The binder covers a helical surface of an ACB domain-containing protein from Polarella glacialis. This surface combines small residues that leave the backbone accessible with aromatic and aliphatic side chains and several lysines and glutamates. The binder is a nanobody (VHH) of 121 residues, numbered sequentially along the chain rather than by an antibody scheme.

Target sequence: MAGLEERYQKAVAFVGAWDAGKTMPNDRKLLCYGFFKQAAVGDVDSDQPYAVQFEKRSKWDAWNAVKGMSKEDAMKNYIEELEKQIKDFDPQNSGF

Starting nanobody: EVQLVESGGGLVQPGGSLRLSCAASGSISNILLMAWYRQAPGKGRELVAGIFNNDSIYYADSVKGRFTISRDNAKNTLYLQMNSLRPEDTAVYYCAFLVDTDTEIGPYNYWGQGTLVTVSS

A model of the two together, with the target as the first chain:
Amino acid sequence: MAGLEERYQKAVAFVGAWDAGKTMPNDRKLLCYGFFKQAAVGDVDSDQPYAVQFEKRSKWDAWNAVKGMSKEDAMKNYIEELEKQIKDFDPQNSGF
Amino acid sequence: EVQLVESGGGLVQPGGSLRLSCAASGSISNILLMAWYRQAPGKGRELVAGIFNNDSIYYADSVKGRFTISRDNAKNTLYLQMNSLRPEDTAVYYCAFLVDTDTEIGPYNYWGQGTLVTVSS
Repeated sequence: MAGLEERYQKAVAFVGAWDAGKTMPNDRKLLCYGFFKQAAVGDVDSDQPYAVQFEKRSKWDAWNAVKGMSKEDAMKNYIEELEKQIKDFDPQNSGF
Repeated sequence: EVQLVESGGGLVQPGGSLRLSCAASGSISNILLMAWYRQAPGKGRELVAGIFNNDSIYYADSVKGRFTISRDNAKNTLYLQMNSLRPEDTAVYYCAFLVDTDTEIGPYNYWGQGTLVTVSS
């Protein structure tokens, strides 16, 4: 196994346990969400939710924005975005 | 709402074994990661092992070859078999299920309350 998958796995688990990440702006949370779904599931294959379902639609839009990205590229982008978020919002955290 | 309940912690001598269980109450869908974390006194919480929704498994280097994570999907139960225990494994062990819901922007963990594992002679 390449080190990419192990690094990605640690990043996903880090986000789940990361208190500072809970208070970030939604647009930053949605970037990681889109890459995560693309890496974990692949291309979105459902219809866009109605606008009144704000959270569901925002998540769908973030996933759809990366449709076609390979699993490996989605993992790389997830890691890179998370590293930026740590630097921007919790720079004293040693990371994952 | 989902509640996670850990069990199986206790006091054991070095070289011994323990099996942790984590049972979910309630209905859970869209589980992305089932994981065990641990937190020793005065230290941060660290990831020990995890099973991802694509069935890939992660182990921290400090536990590889000694710990085995497994799950029973029919019961939404996560297990951690801990063999060859050492004093440095002493910690509160937490299970966590990372879940993707329609009502939250990001995925978030449900956490158990923790079960104490003490490895001492």

In the starting complex, CDR2 lies along target E6 to V12, framework residues cover target A13 and A17, and CDR1 meets target F36. CDR3 reaches target G16 and residues within N26 to K37 and E55 to K59. Each mutant carries replacements in the nanobody and is made from, and compared with, the incumbent, the best design so far. All structures and binding outcomes are computed, and none comes from experiment.

## Mutant 1: N109->Y

N109->Y in CDR3 scores about level with the starting design. Like asparagine, tyrosine hydrogen-bonds to the backbone of target G16, and it also bonds to the backbone of target V12 and rests against V15. Binder K64 gains a salt bridge to target E6, while binder W111 leaves target A17, so gains and losses may cancel.

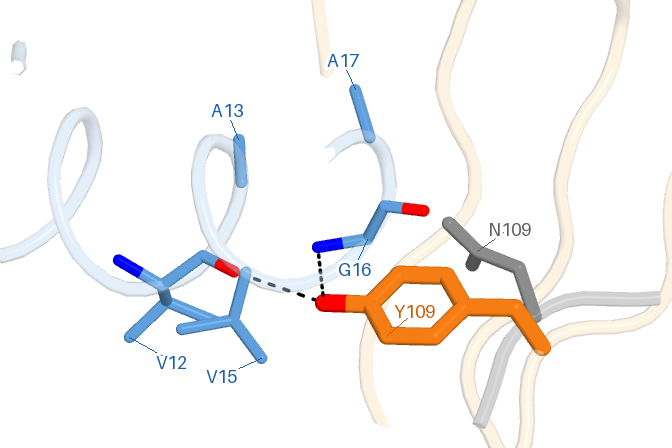
N109->Y near target V12, V15, G16 and A17, with the old side chain in gray, the new in orange and target residues in blue. These views use one predicted model apiece and draw its polar contacts as dashes; the description keeps to bonds found in a majority of the models.

## Mutant 2: T101->S

Predicted binding is essentially unchanged by T101->S. This CDR3 residue hydrogen-bonds to target K59 through its backbone, which serine also does, so the threonine methyl group appears dispensable.

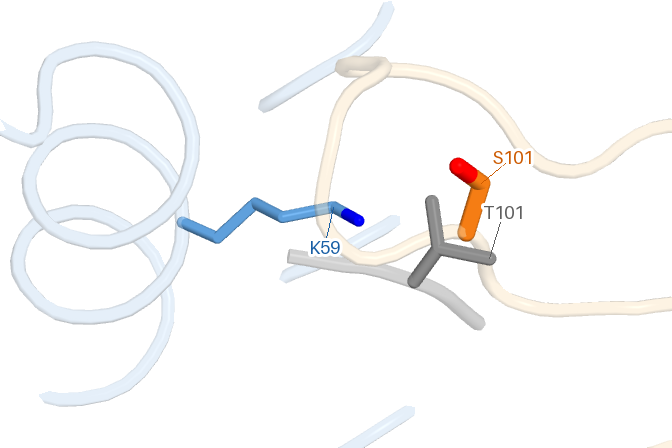
T101->S beside target K59.

## Mutant 3: L98->N/D100->N

L98->N/D100->N is a far poorer predicted binder. In the incumbent's CDR3, L98 only grazes target V12 and G16, whereas D100 hydrogen-bonds to target Y33 and forms salt bridges with K37 and K59. The mutant cannot be placed reliably on the target. Removing the charge that pairs with those lysines is a plausible cause, although neither replacement is tested alone.

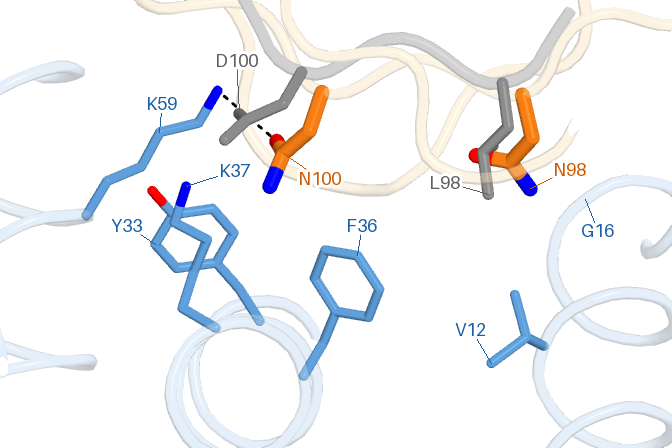
L98->N/D100->N with target V12, G16, Y33, K37 and K59.

## Mutant 4: D100->M/I105->M

D100->M/I105->M scores far below the incumbent. Methionine cannot reproduce the salt bridges of D100, and at 105 it puts a flexible chain where branched isoleucine nestles among target N26, K29, L30 and E55. The modelled complex is too uncertain to assign new contacts, and either replacement could contribute.

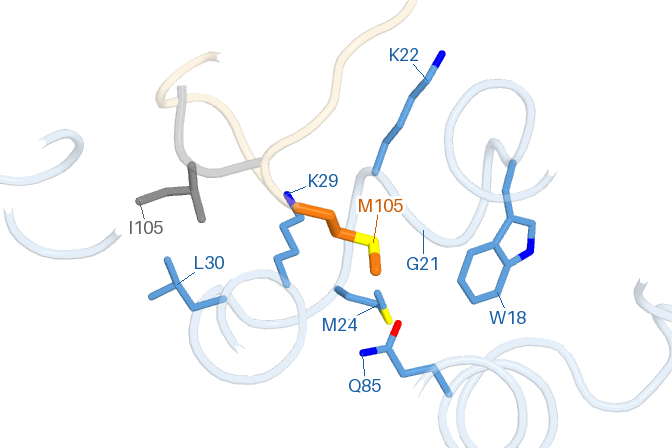
I105->M near target M24, K29 and L30, with the mutant laid onto the incumbent's pose.

## Mutant 5: N109->L

N109->L is predicted to destabilize the complex. Leucine still lies against target G16, but its hydrocarbon side chain cannot hydrogen-bond to the backbone there. Since tyrosine keeps that bond and is tolerated, the missing polar group is the likely cost.

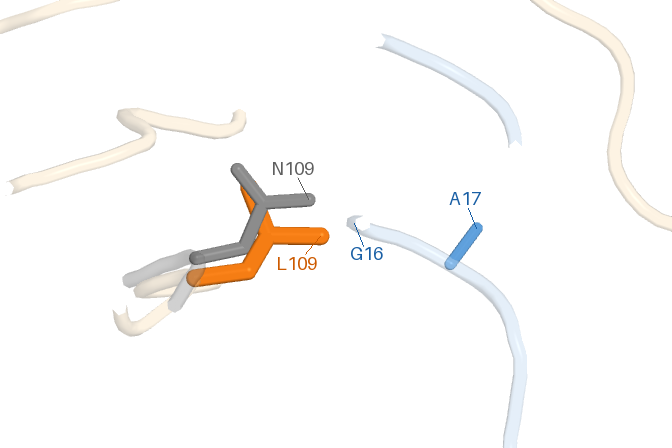
N109->L beside target G16 and A17.

## Mutant 6: D100->W/D102->N

The pair D100->W/D102->N gives a poorer predicted binder. Tryptophan lies against target Y33 and F36 but forfeits the hydrogen bond and salt bridges of D100. Binder residue 102 leaves target K56 and only brushes K37 and K59, while binder I105 loses target E55. Aromatic packing apparently fails to repay these combined losses.

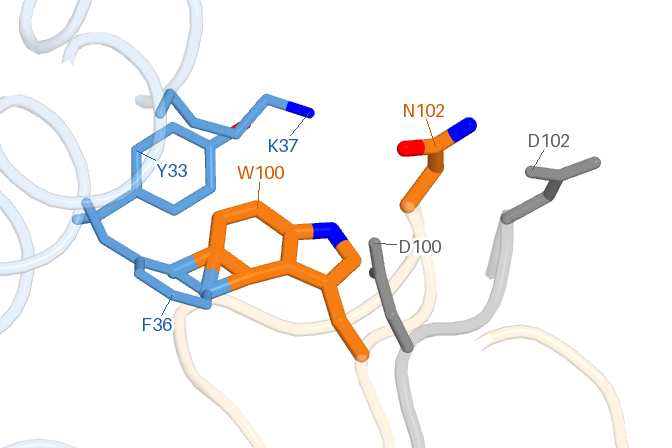
D100->W/D102->N with target Y33, F36 and K37, the old binder laid onto the new pose.

## Mutant 7: I57->T

With I57->T in CDR2, the design scores below the incumbent. Both side chains make only marginal contact with target Q9, and binder K64 even gains a salt bridge to target E6. The contacts do not explain the decline.

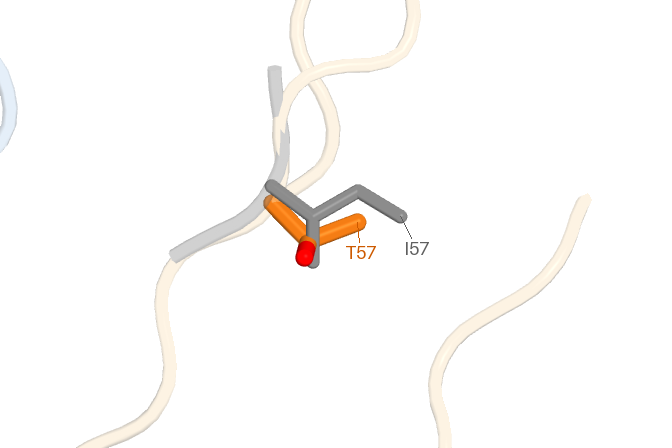
I57->T, with no target residue close enough to be drawn.

## Mutant 8: N109->T

N109->T is a better predicted binder and becomes the incumbent. Threonine keeps the hydrogen bond to the backbone of target G16 without asparagine's packing there, and binder framework residue Y37 now presses against target A13. A compact hydroxyl-bearing side chain may preserve the bond while letting the neighbouring framework settle closer.

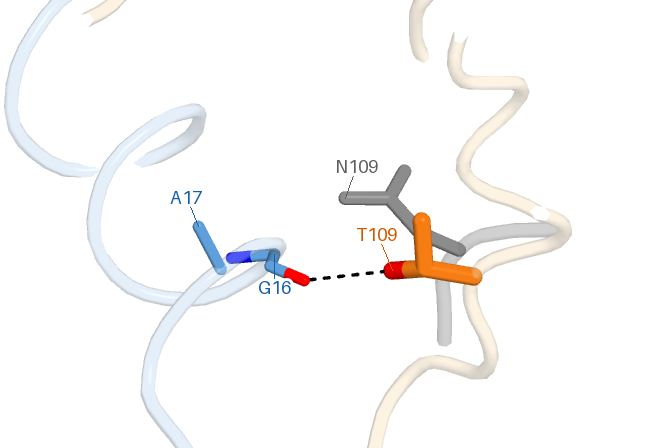
N109->T beside target G16 and A17.

## Mutant 9: L98->K

L98->K scores below the new incumbent, in which leucine rests on target G16. Lysine instead hydrogen-bonds to the backbone of target V12, while binder T109 loses its bond to target G16 and binder P107 leaves target V15. The long, charged chain seems to gain its bond at its neighbours' expense.

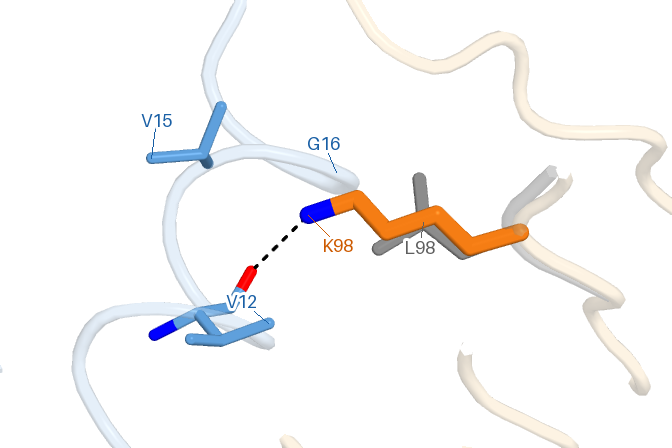
L98->K with target V12, V15 and G16.

## Mutant 10: F52->I/T109->I

F52->I/T109->I is predicted to destabilize the complex severely. In CDR2, I52 still contacts target Q9 and V12, but binder S56 loses its hydrogen bond to Q9. Binder I109 touches target G16 without bonding to it, and binder P107 leaves target V15. A new contact between binder N53 and target A40 evidently does not compensate. The change at 109 echoes the leucine mutant, though its cost cannot be separated from that of losing the aromatic ring.

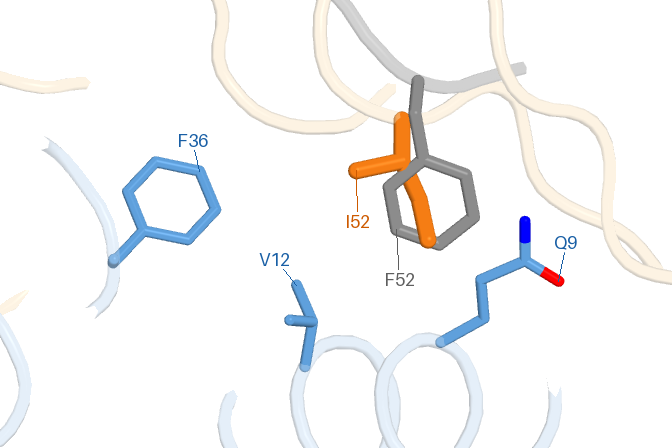
F52->I with target Q9, V12 and F36.

## Mutant 11: P107->L

P107->L leaves predicted binding about the same, so the incumbent stands. Proline contacts target V15, whereas leucine reaches target Y33 and F36, and the backbone of binder G106 gains a hydrogen bond to target K59. This looks like an even exchange of contacts within CDR3.

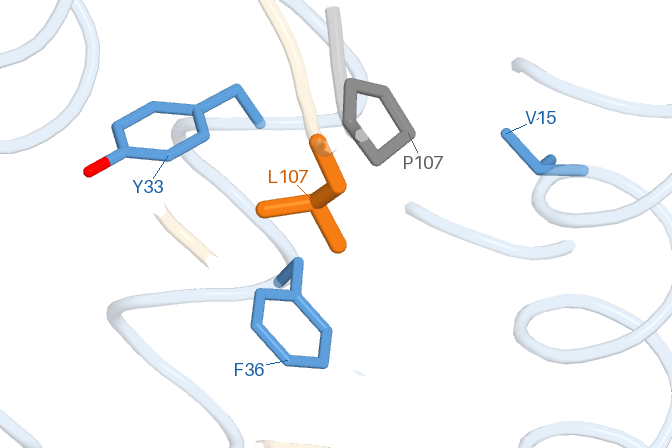
P107->L with target V15, Y33 and F36.

## Mutant 12: E104->D

E104->D scores on a par with the incumbent. The hydrogen bond to target K59 comes from this residue's backbone and survives the shortening of its side chain. Binder Y37 loses its packing against target A13, with no evident penalty.

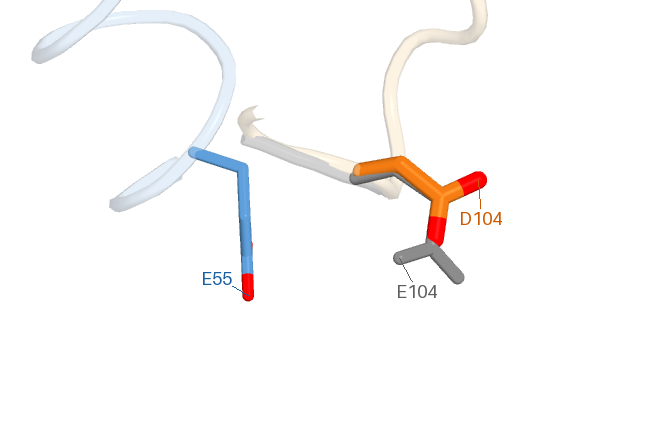
E104->D beside target E55.

## Mutant 13: I105->N

I105->N yields a poorer predicted binder. Asparagine hydrogen-bonds to target N26 and stays against K29 and L30, but lacks isoleucine's packing against target N26 and E55. The site appears to reward nonpolar bulk more than an added polar bond, perhaps because an amide must shed water to enter it.

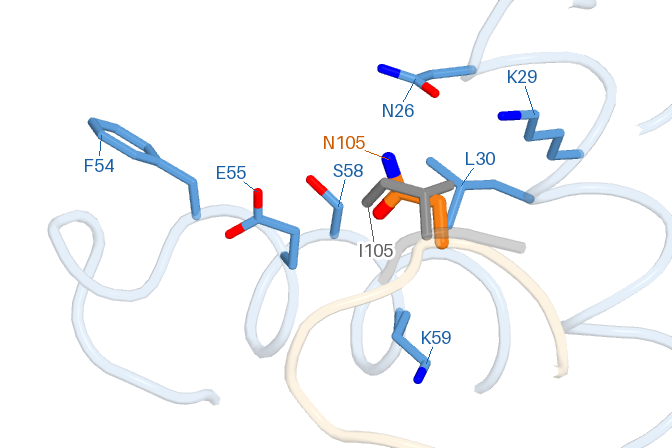
I105->N among target N26, K29, L30 and E55.

## Mutant 14: I57->F

The prediction hardly moves with I57->F. Phenylalanine, like isoleucine, only skims target Q9. Together with the threonine result, this suggests a preference for a hydrophobic residue that may arise within the nanobody itself.

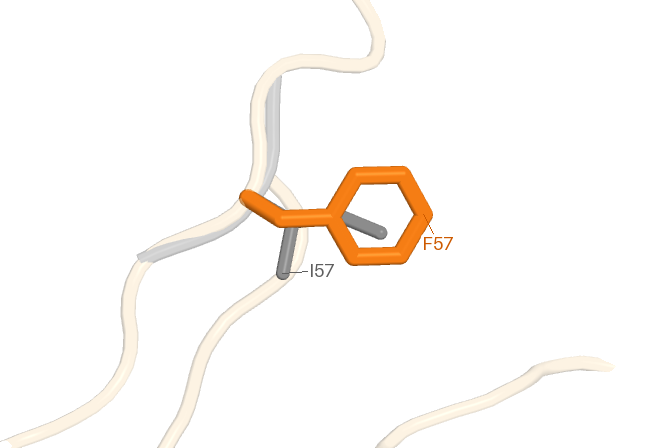
I57->F, with no target residue near enough to show.

## Mutant 15: Y58->V

Y58->V in CDR2 is predicted to stabilize the complex and is carried forward. Tyrosine spans target E6, Q9 and K10, whereas valine keeps only Q9 and K10. Meanwhile, binder framework residue D61 gains a salt bridge to target K10. Removing the bulky ring may give that lysine room to reach the carboxylate.

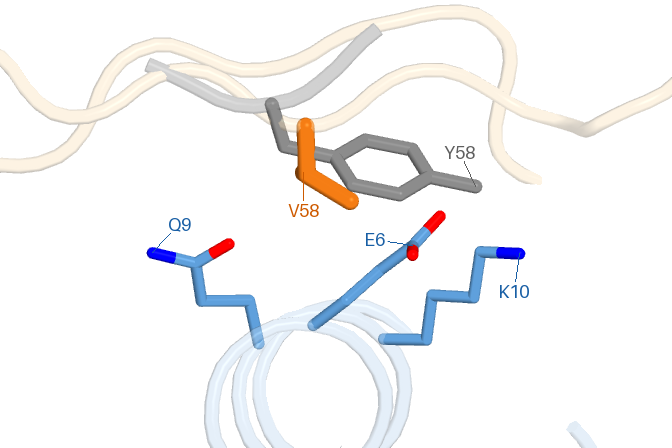
Y58->V with target E6, Q9 and K10.

## Mutant 16: L32->V/P107->L

L32->V/P107->L scores above the incumbent and succeeds it. V32 in CDR1 retains contact with target F36, and L107 moves from target V15 to join it. Binder D102 gains a salt bridge and a backbone-to-backbone hydrogen bond with target K56, and the backbone of binder G106 bonds to target K59. P107->L alone is neutral in an earlier background, so the smaller valine may help accommodate leucine around the ring. However, L32->V is not tested alone, and V58 is now present too.

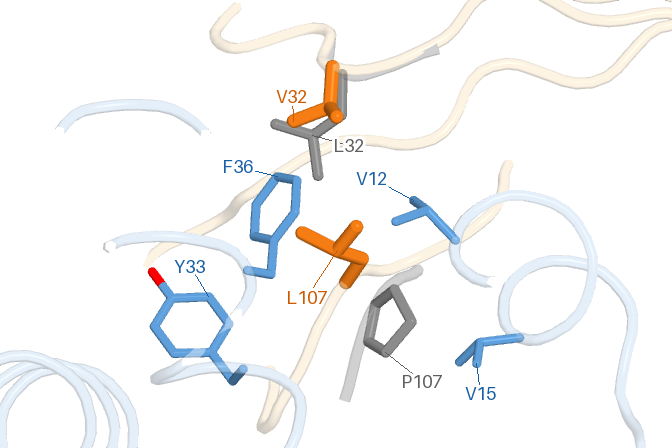
L32->V/P107->L with target V12, V15, Y33 and F36.

## Mutant 17: T103->K

T103->K is neither a better nor a poorer predicted binder. Lysine, like threonine, scarcely reaches target E55 and forms no salt bridge despite the complementary charge. The backbone bond between binder D102 and target K56 disappears without apparent cost.

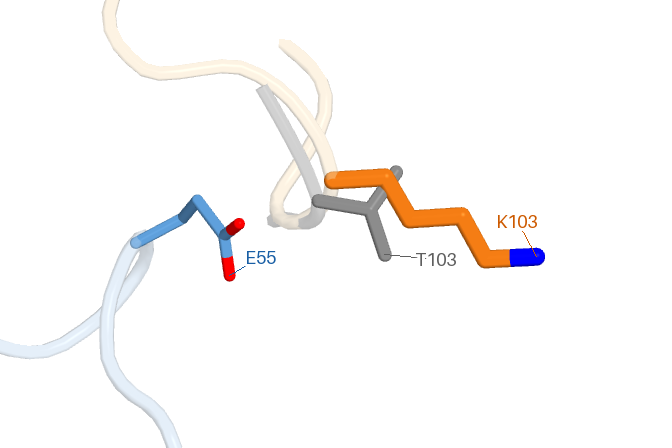
T103->K beside target E55.

## Mutant 18: N53->D/D102->P

N53->D/D102->P roughly matches the incumbent in predicted binding. Neither residue at 53 engages the target consistently. Proline at 102 preserves the packing and backbone bond with target K56 but gives up the salt bridge, which suggests that this charge pair is dispensable.

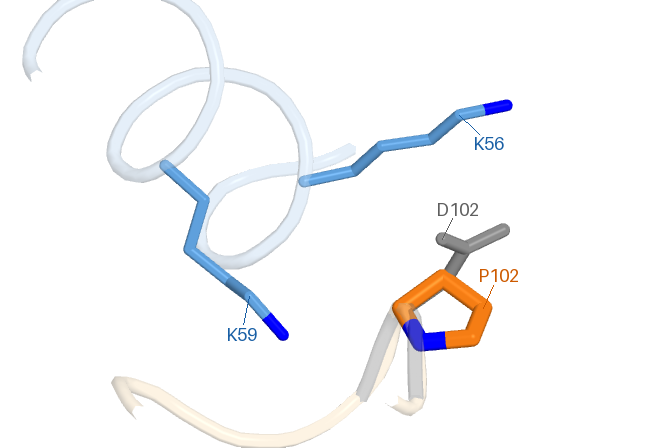
D102->P with target K56 and K59.

## Mutant 19: T101->S/T103->S

T101->S/T103->S scores about even with the incumbent. S101 keeps the backbone bond to target K59, and S103 remains at the fringe of target E55. Binder D102 again loses its backbone bond to target K56. Neither threonine methyl group seems to contribute much.

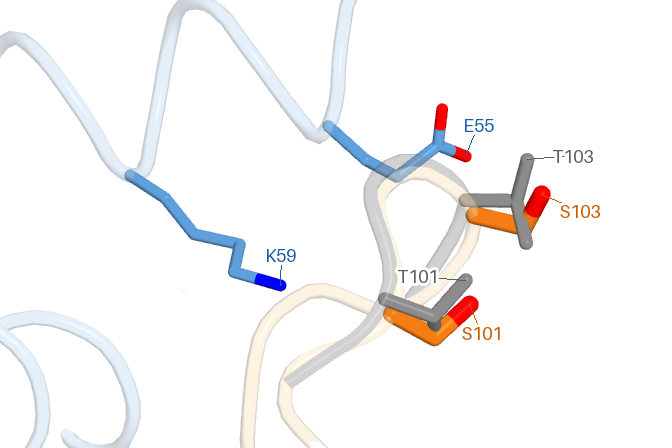
T101->S/T103->S with target E55 and K59.

## The resulting design and its interface

The best design overall is mutant 16, which carries L32->V/Y58->V/P107->L/N109->T relative to the start. It is a far better predicted binder than the starting nanobody, and its interface is modelled with confidence.

Final nanobody: EVQLVESGGGLVQPGGSLRLSCAASGSISNIVLMAWYRQAPGKGRELVAGIFNNDSIVYADSVKGRFTISRDNAKNTLYLQMNSLRPEDTAVYYCAFLVDTDTEIGLYTYWGQGTLVTVSS

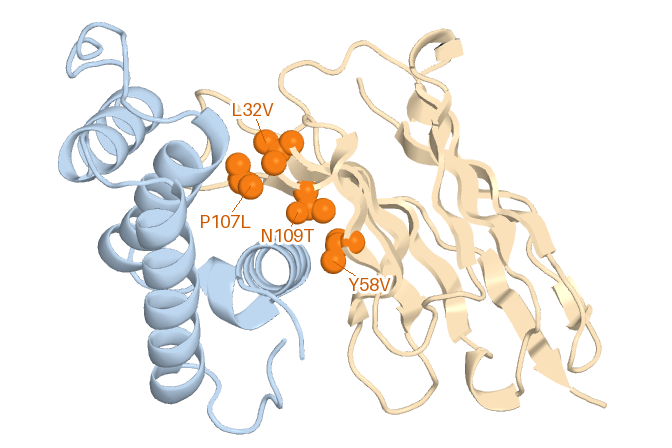
The whole final complex, with the target in pale blue, the binder in pale orange and side chains that differ from the start as orange spheres.

The predictions favor a CDR3 with aspartate at 100, facing target Y33, K37 and K59, and a branched hydrophobic residue at 105, against target K29 and L30. Every mutant lacking D100 is a poorer predicted binder, although each carries a second replacement. At 109 they favor a side chain that hydrogen-bonds to the backbone of target G16, with threonine the best of those tried. Binder positions 101 to 104 bond largely through their backbone and tolerate several replacements.

Around these positions, the favored binder places V32 and L107 together against target F36, and a compact V58 beside target K10, which pairs with binder D61. It retains F52 and S56 at target Q9, and framework Y37, L47 and W111 over the patch around target A13 and A17. The predictions argue against removing the charge at 100, placing lysine at 98, making 57 or 105 polar, or putting a purely aliphatic side chain at 109.